# Nanobody variants against a CSD domain-containing protein

Target, a CSD domain-containing protein: MEEINALIGPSLGKSPTKQPKAKRKPGVVISFDANKGYGFIKGHGRSIFFHINECDEMDTVNIPVGERVSYEVGKDSSGKRCAVNVKSEAKR

Starting nanobody, numbered sequentially rather than by an antibody scheme: EVQLVESGGGLVQPGGSLRLSCAASGFIFEPHNVIGWVRRAPGKGEELVARIEIYFGETSYADSVKGRFTISADISKNTAYLQMNSLRVEDTAVYYCARADDLRATSISDFDYWGQGTLVTVSS

Predicted structure:
Amino acid sequence: MEEINALIGPSLGKSPTKQPKAKRKPGVVISFDANKGYGFIKGHGRSIFFHINECDEMDTVNIPVGERVSYEVGKDSSGKRCAVNVKSEAKR
Amino acid sequence: EVQLVESGGGLVQPGGSLRLSCAASGFIFEPHNVIGWVRRAPGKGEELVARIEIYFGETSYADSVKGRFTISADISKNTAYLQMNSLRVEDTAVYYCARADDLRATSISDFDYWGQGTLVTVSS
């Protein structure tokens, strides 16, 4: 069950540039409600909910639709799937 | 081929109840989607009577039906429902199911997928 560390190498670090099944997944913001602080990301599968509290070192005042992001799949307190550690992947 | 198929319409007496169903095929209801029920009576405009947000389950209703109609969705069956209670003659209309690909959908123009409609007639 805990084989992910063995497969992808060292610490759950961040050299995921070529890891197709790494903890980080790419996606695009398809909606964002600035007043309520949440939105949805579309990646390979069904869209996934995110809250700005899960955004890491990115500007969350107004996240534009179309923003390229990376994220990890987690669960909220009710057991629903959500995105965590959301980061902008805009080229800067 | 994307389809929404409504069912459950018919003739009912004032004060009666009906339950409409809306089955999606060719796509699935996604967490960011909104499902709505829109009705059109002869000689009148379209009215968004109910909507539901798939992810949150939050609902809203037109004032004309509030307290009498209930929208719901069963994601495992890819189906949405409209329970209509205490029906009145003015509820007579063709009822359309619609899907919006945006959580923020609140008006009829926000909906991109539409069913063919099911007729509800409330008459003595």

Nothing was measured in a lab: every structure and every effect below came from computational prediction.

## The CDR1 loop

Trial 1 made p.Pro31Gly in the binder, and the variant's predicted affinity was lower than that of the starting design, the first incumbent. Pro31 had rested against target Phe40, whereas the glycine variant could not be placed reliably. Proline offers a small nonpolar ring and restrains the backbone, so the mutation plausibly cost both a contact and some loop rigidity.

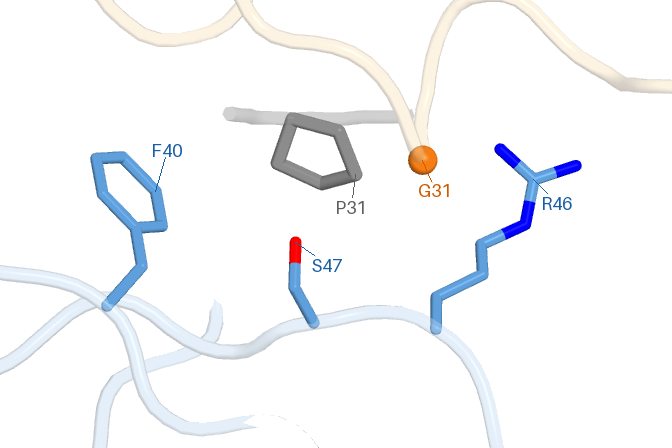
Binder p.Pro31Gly laid onto the earlier pose, with the old side chain in gray, the new residue in orange and target Phe40, Arg46 and Ser47 in blue. These views use one predicted model apiece and draw its polar contacts as dashes; only those that persist from model to model count as bonds in the text.

In trial 2, p.Glu30Val strongly disfavored modelled binding. The binder's glutamate had formed a salt bridge with target Lys42 and a hydrogen bond to the backbone of target Ser47. Valine is short and nonpolar and can do neither job, which may be why no convincing complex emerged.

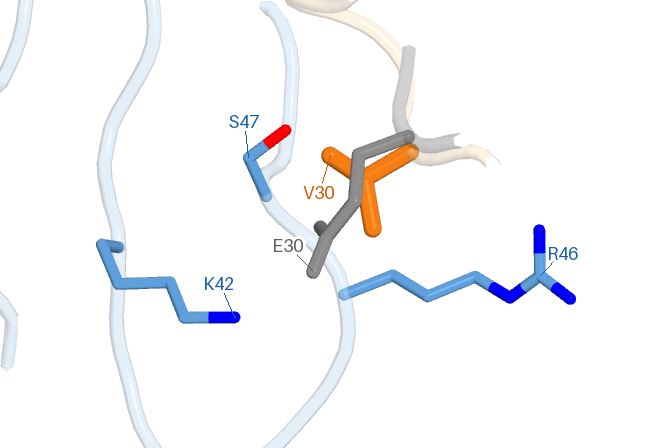
Binder p.Glu30Val laid onto the earlier pose beside target Lys42, Arg46 and Ser47.

The p.His32Arg variant of trial 3 was expected to bind far more weakly than the incumbent. His32 had nestled against target Ile30, Phe40 and Ser47, hydrogen bonding to the serine. With arginine, the binding mode was uncertain. A long, charged chain was probably a poor substitute for a compact ring on this partly hydrophobic surface, especially with target Lys42 nearby.

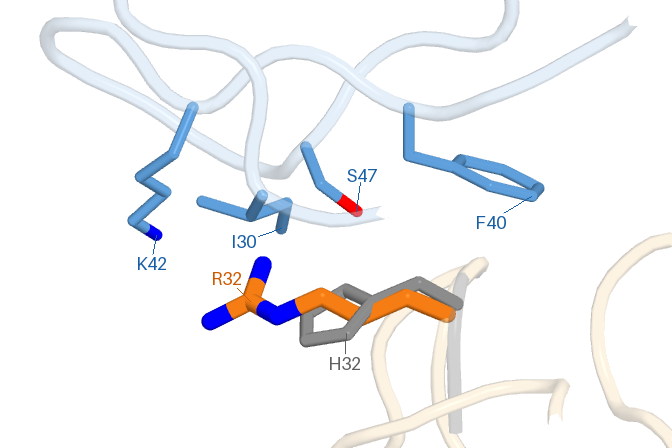
Binder p.His32Arg overlaid on the earlier pose with target Ile30, Phe40, Lys42 and Ser47.

With the incumbent as the baseline, p.Phe29Asp in trial 4 sharply lowered predicted affinity. Phe29 had engaged the target only through a hydrogen bond from its own backbone to target Arg46. Aspartate could in principle keep that bond, so the contacts did not explain why the variant lacked a dependable pose. Perhaps the aromatic ring helped shape CDR1. The starting design remained the incumbent.

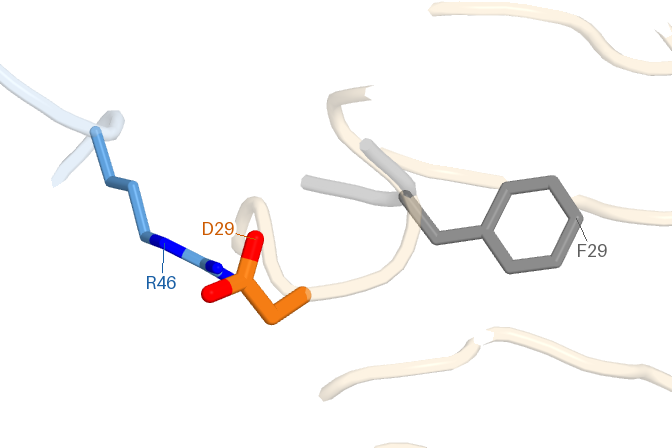
Binder p.Phe29Asp laid onto the earlier pose next to target Arg46.

## CDR2 positions 55 and 56

Trial 5 introduced p.Phe56Asp, whose computed affinity was far below the incumbent's. The binder's Phe56 had leaned on target Tyr38 and Phe49, two aromatic residues on the strands, and no trustworthy pose was found after the swap. A carboxylate is costly to strip of water, and these rings presumably offered little in return.

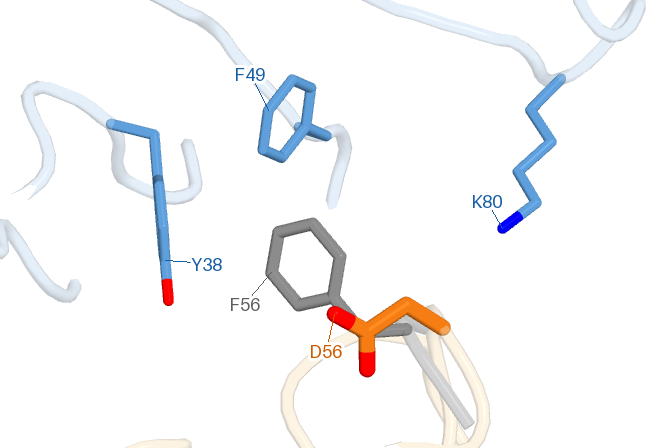
Binder p.Phe56Asp overlaid on the earlier pose with target Tyr38, Phe49 and Lys80.

Next door, p.Tyr55Glu in trial 6 disfavored predicted binding. Tyr55 had lain against target Phe40, Phe49 and Lys80, hydrogen bonding to Asp76 through its side chain and to Lys80 through its backbone. The variant docked differently, with Glu55 forming a salt bridge to target Lys42 and touching target Ser47, where it hydrogen bonded to both side chain and backbone. These polar contacts apparently did not make up for the arrangement that tyrosine had supported.

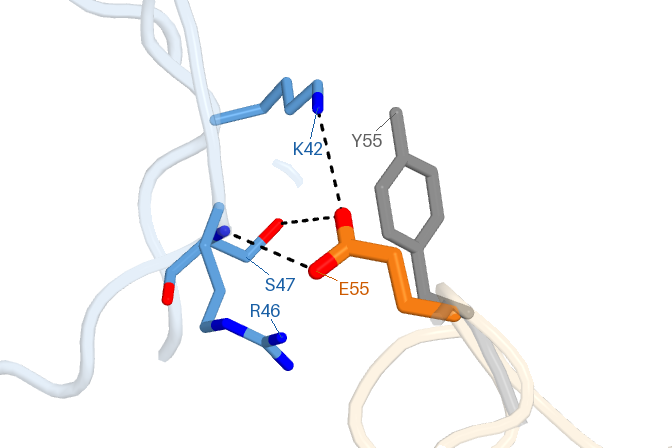
Binder p.Tyr55Glu near target Lys42, Arg46 and Ser47, with the old binder laid onto the new pose.

In trial 7, the p.Phe56Met variant was predicted to bind more strongly than the incumbent, and it took over that role. Methionine touched the same target residues as phenylalanine, Tyr38 and Phe49. The gains appeared elsewhere in CDR2: binder Glu53 formed a salt bridge with target Lys36 and a hydrogen bond to target Tyr38, and binder Glu58 also paired with Lys36. A flexible hydrophobic side chain may have kept the aromatic patch covered while letting its neighbors settle closer.

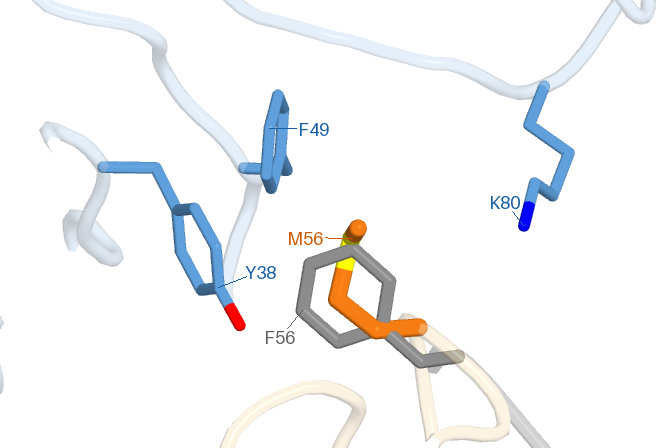
Binder p.Phe56Met with target Tyr38, Phe49 and Lys80.

## Around target Phe40

Against the Met56 incumbent, p.Pro31Gln in trial 8 greatly reduced modelled affinity. In this background, binder Pro31 had touched target Arg46 as well as Phe40, and the glutamine variant had no well-defined placement. A longer, polar side chain may have been hard to accommodate there, on top of the lost backbone restraint.

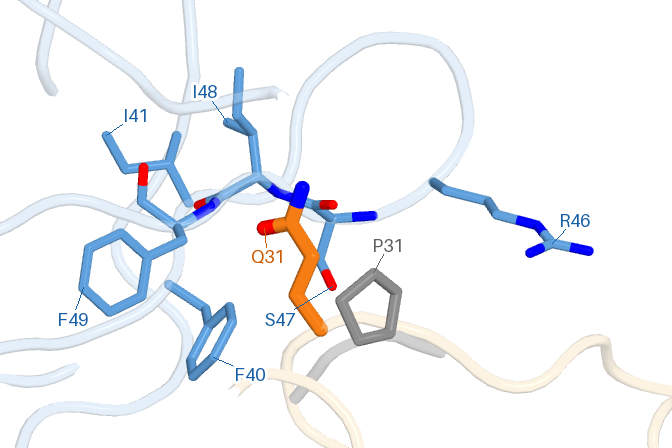
Binder p.Pro31Gln laid onto the earlier pose among target residues including Phe40, Arg46 and Ser47.

Trial 9 tested p.Tyr55Asn, and predicted affinity came out far lower than the incumbent's. Tyr55 had retained its contacts with target Phe40, Phe49, Asp76 and Lys80 and had added a hydrogen bond to the backbone of target Arg81. The variant yielded no credible complex. Asparagine can hydrogen bond, but it likely lacked the reach and the flat surface to serve those partners together.

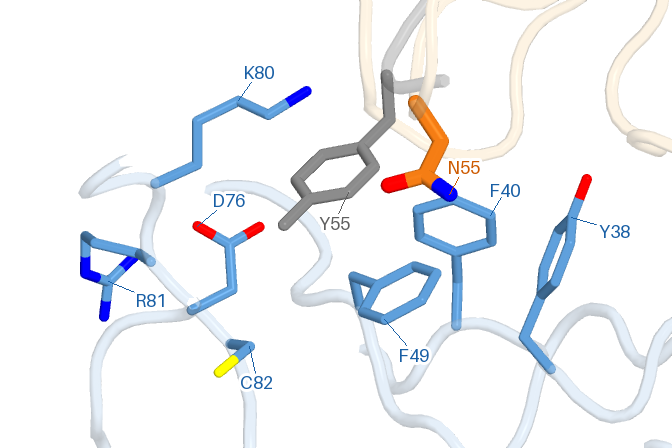
Binder p.Tyr55Asn overlaid on the earlier pose, with target residues including Phe40, Phe49, Asp76, Lys80 and Arg81.

At the same position, p.Tyr55Ala in trial 10 heavily disfavored computed binding. Alanine removed the ring that had met target Phe40 and Phe49 and the hydroxyl that had reached Asp76, and the binder's placement became unreliable. Since alanine adds neither charge nor bulk, the result suggested that the tyrosine side chain itself was needed.

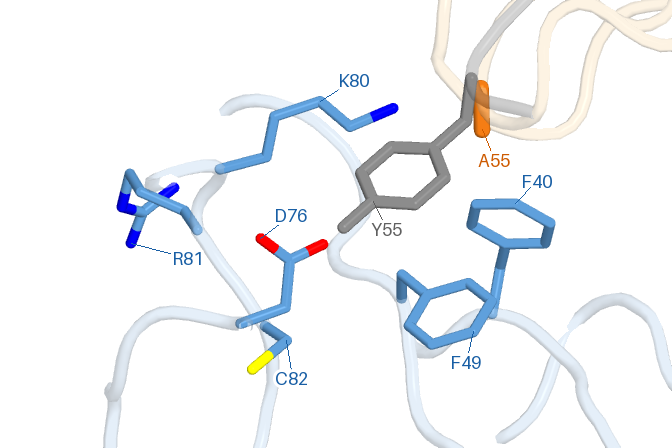
Binder p.Tyr55Ala laid onto the earlier pose near target Phe40, Phe49, Asp76 and Lys80.

Trial 11's p.Pro31Asp variant was expected to show weaker binding than the incumbent. Asp31 still touched target Phe40 but no longer met Arg46. Binder Glu30 also lost its contact with Arg46, and binder Leu103 lost its contact with target Phe32, hinting at a small shift across the interface. Glycine, glutamine and aspartate had all fallen short, consistent with a role for proline's ring, and Pro31 stayed.

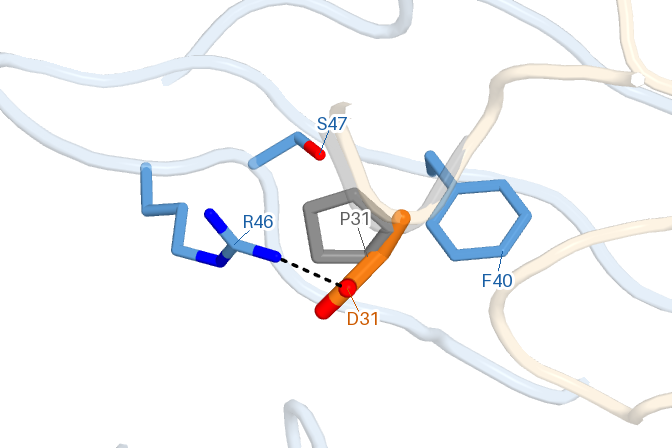
Binder p.Pro31Asp beside target Phe40, Arg46 and Ser47.

## The acidic residues of CDR2 and CDR3

Relative to the incumbent, p.Glu58Ile in trial 12 lowered predicted affinity by a wide margin. The mutation removed a CDR2 carboxylate that had paired with target Lys36, and the variant could not be docked with confidence. It also introduced a bulky, branched hydrophobe, so this trial alone could not tell whether the loss or the addition mattered.

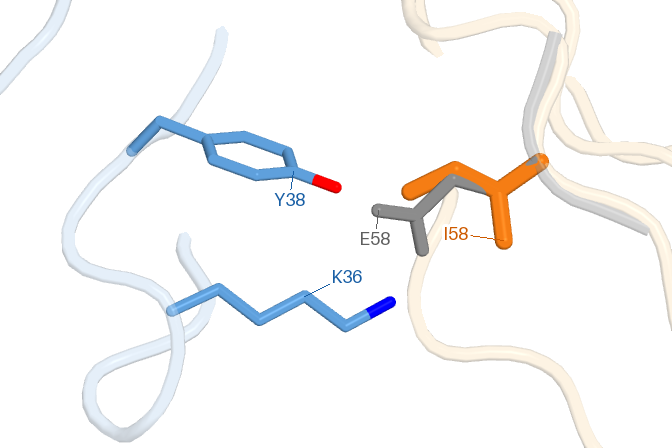
Binder p.Glu58Ile overlaid on the earlier pose with target Lys36 and Tyr38.

Trial 13 placed p.Asp102Phe in CDR3, and modelled affinity was about the same as the incumbent's. Asp102 had hydrogen bonded to target Ser31, while Phe102 found no lasting partner. The salt bridge from binder Glu53 to target Lys36 also disappeared, as did contacts from binder Leu103 to target Phe32 and from binder Arg104 to target Asp33. The contacts did not explain why those losses were tolerated. The mutation was not carried forward.

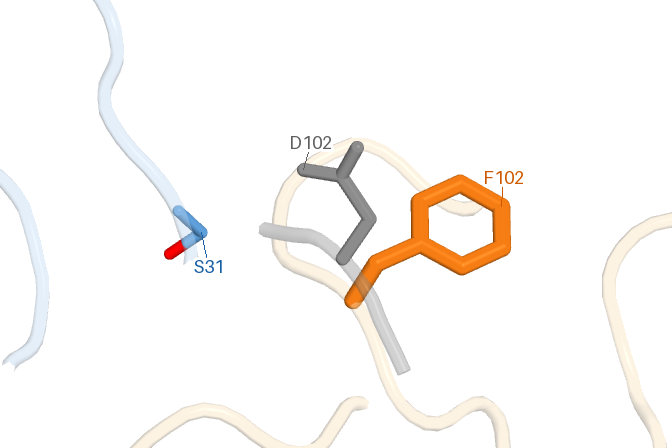
Binder p.Asp102Phe with target Ser31.

In trial 14, p.Glu58Ser favored predicted binding and joined Met56 in the incumbent. Serine gave up the salt bridge to target Lys36 and made no consistent target contact, so the gain had no direct explanation at the interface. It did suggest that the missing bridge was not the main trouble with isoleucine. A small polar residue may simply have suited this part of CDR2 better than either larger side chain.

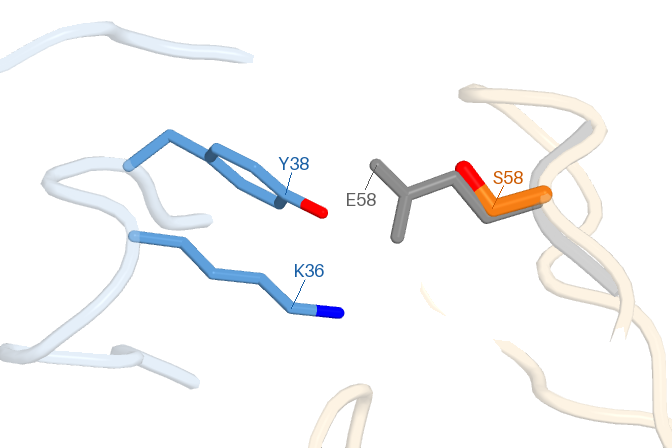
Binder p.Glu58Ser with target Lys36 and Tyr38.

Built on that design, the p.Glu53Asp variant of trial 15 was predicted to bind much more weakly. Glu53 had linked to both target Lys36 and Tyr38, and with aspartate no clear pose remained. The charge was unchanged but the side chain was one methylene shorter, which pointed to reach or local geometry as the likely requirement.

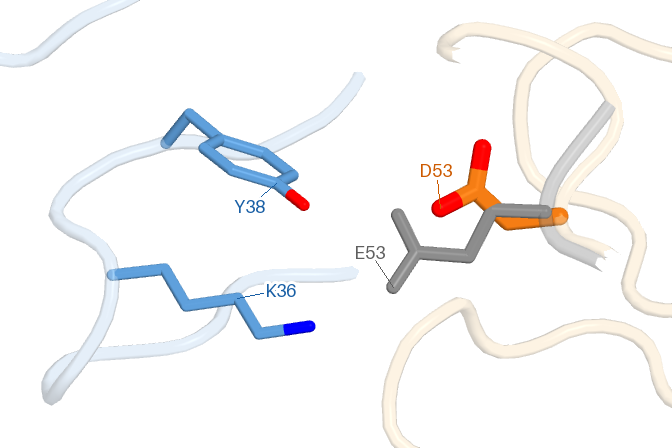
Binder p.Glu53Asp laid onto the earlier pose beside target Lys36 and Tyr38.

## Around target Tyr38

Compared with the incumbent, p.Leu103Gly in trial 16 reduced computed affinity. This CDR3 leucine had covered target Ser31, Phe32, Asp33, Tyr38 and Phe40, and its backbone had hydrogen bonded to Ser31. Glycine only grazed Ser31, presumably leaving a largely aromatic patch uncovered.

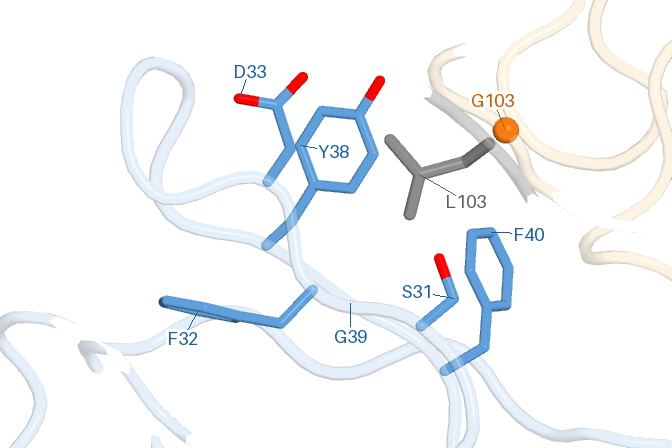
Binder p.Leu103Gly with target Ser31, Phe32, Asp33, Tyr38, Gly39 and Phe40.

Trial 17 made the reversion p.Met56Phe, and expected affinity was lower than the incumbent's. Both side chains met target Tyr38 and Phe49. With phenylalanine, binder Phe29 regained its backbone hydrogen bond to target Arg46, but binder Glu53 lost its links to target Lys36 and Tyr38, and binder Asp102 lost its bond to target Ser31. This mirrored trial 7 and supported the idea that methionine helped through the contacts it allowed elsewhere. Met56 was kept.

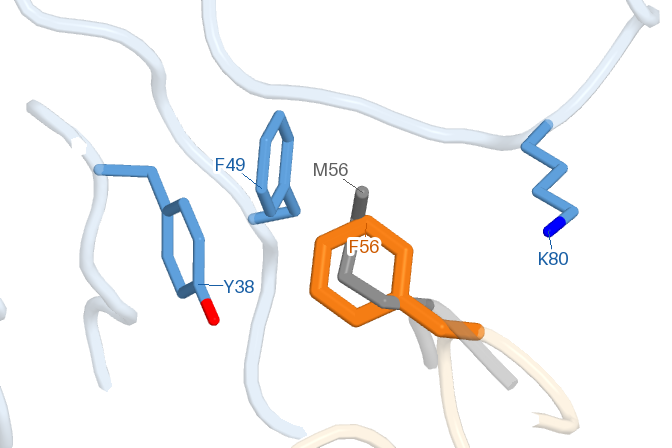
Binder p.Met56Phe with target Tyr38, Phe49 and Lys80.

In trial 18, p.Leu103Phe strongly favored modelled binding and was adopted. Phe103 kept leucine's contacts with target Ser31, Phe32, Asp33, Tyr38 and Phe40 and added Gly39, although the backbone hydrogen bond to Ser31 was gone. Because glycine has no side chain, it can leave a shallow hollow in a strand surface. The broad ring probably filled that space between the target's aromatics more completely than leucine had.

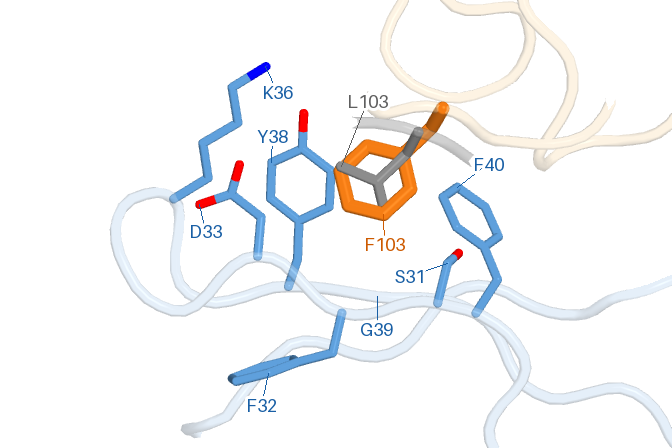
Binder p.Leu103Phe with target Ser31, Phe32, Asp33, Tyr38, Gly39 and Phe40.

## The whole interface

The best design overall carried p.Phe56Met, p.Glu58Ser and p.Leu103Phe, and its predicted binding was far better than that of the start.

Final sequence: EVQLVESGGGLVQPGGSLRLSCAASGFIFEPHNVIGWVRRAPGKGEELVARIEIYMGSTSYADSVKGRFTISADISKNTAYLQMNSLRVEDTAVYYCARADDFRATSISDFDYWGQGTLVTVSS

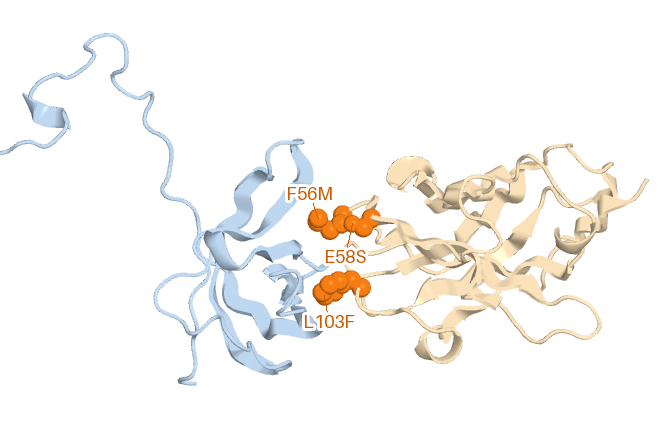
The final complex, with the target in pale blue, the binder in pale orange and the side chains of Met56, Ser58 and Phe103 as orange spheres.

The predictions favored a binder that covered the target's aromatic strand face, formed by Phe32, Tyr38, Phe40 and Phe49, with well-fitted rings and hydrophobic side chains. At binder position 103, phenylalanine outranked leucine, which outranked glycine. Position 55 called for tyrosine, with its ring on target Phe40 and Phe49 and its hydroxyl on Asp76. At position 56, flexible methionine did better than phenylalanine, so aromatic residues were not preferred everywhere. In CDR1, the compact rings of Pro31 and His32 suited the surface around target Phe40 and Ser47.

Around that core, the favored design used binder Glu30 to pair with target Lys42, and binder Glu53 to reach target Lys36 and Tyr38. Position 58 did best with a small serine, even at the cost of a salt bridge. Binder Ile28 touched target Arg46, binder Arg104 engaged target Phe32 and Asp33, and binder Arg51 sat near the like charge of target Lys36, but none of these three was varied.

The predictions argued against small or acidic replacements for the residues covering the aromatic face, long side chains at binder positions 31 and 32, valine at 30, isoleucine at 58 and a shortened acid at 53. They also favored keeping binder Phe29 over aspartate, even though its side chain made no direct contact with the target.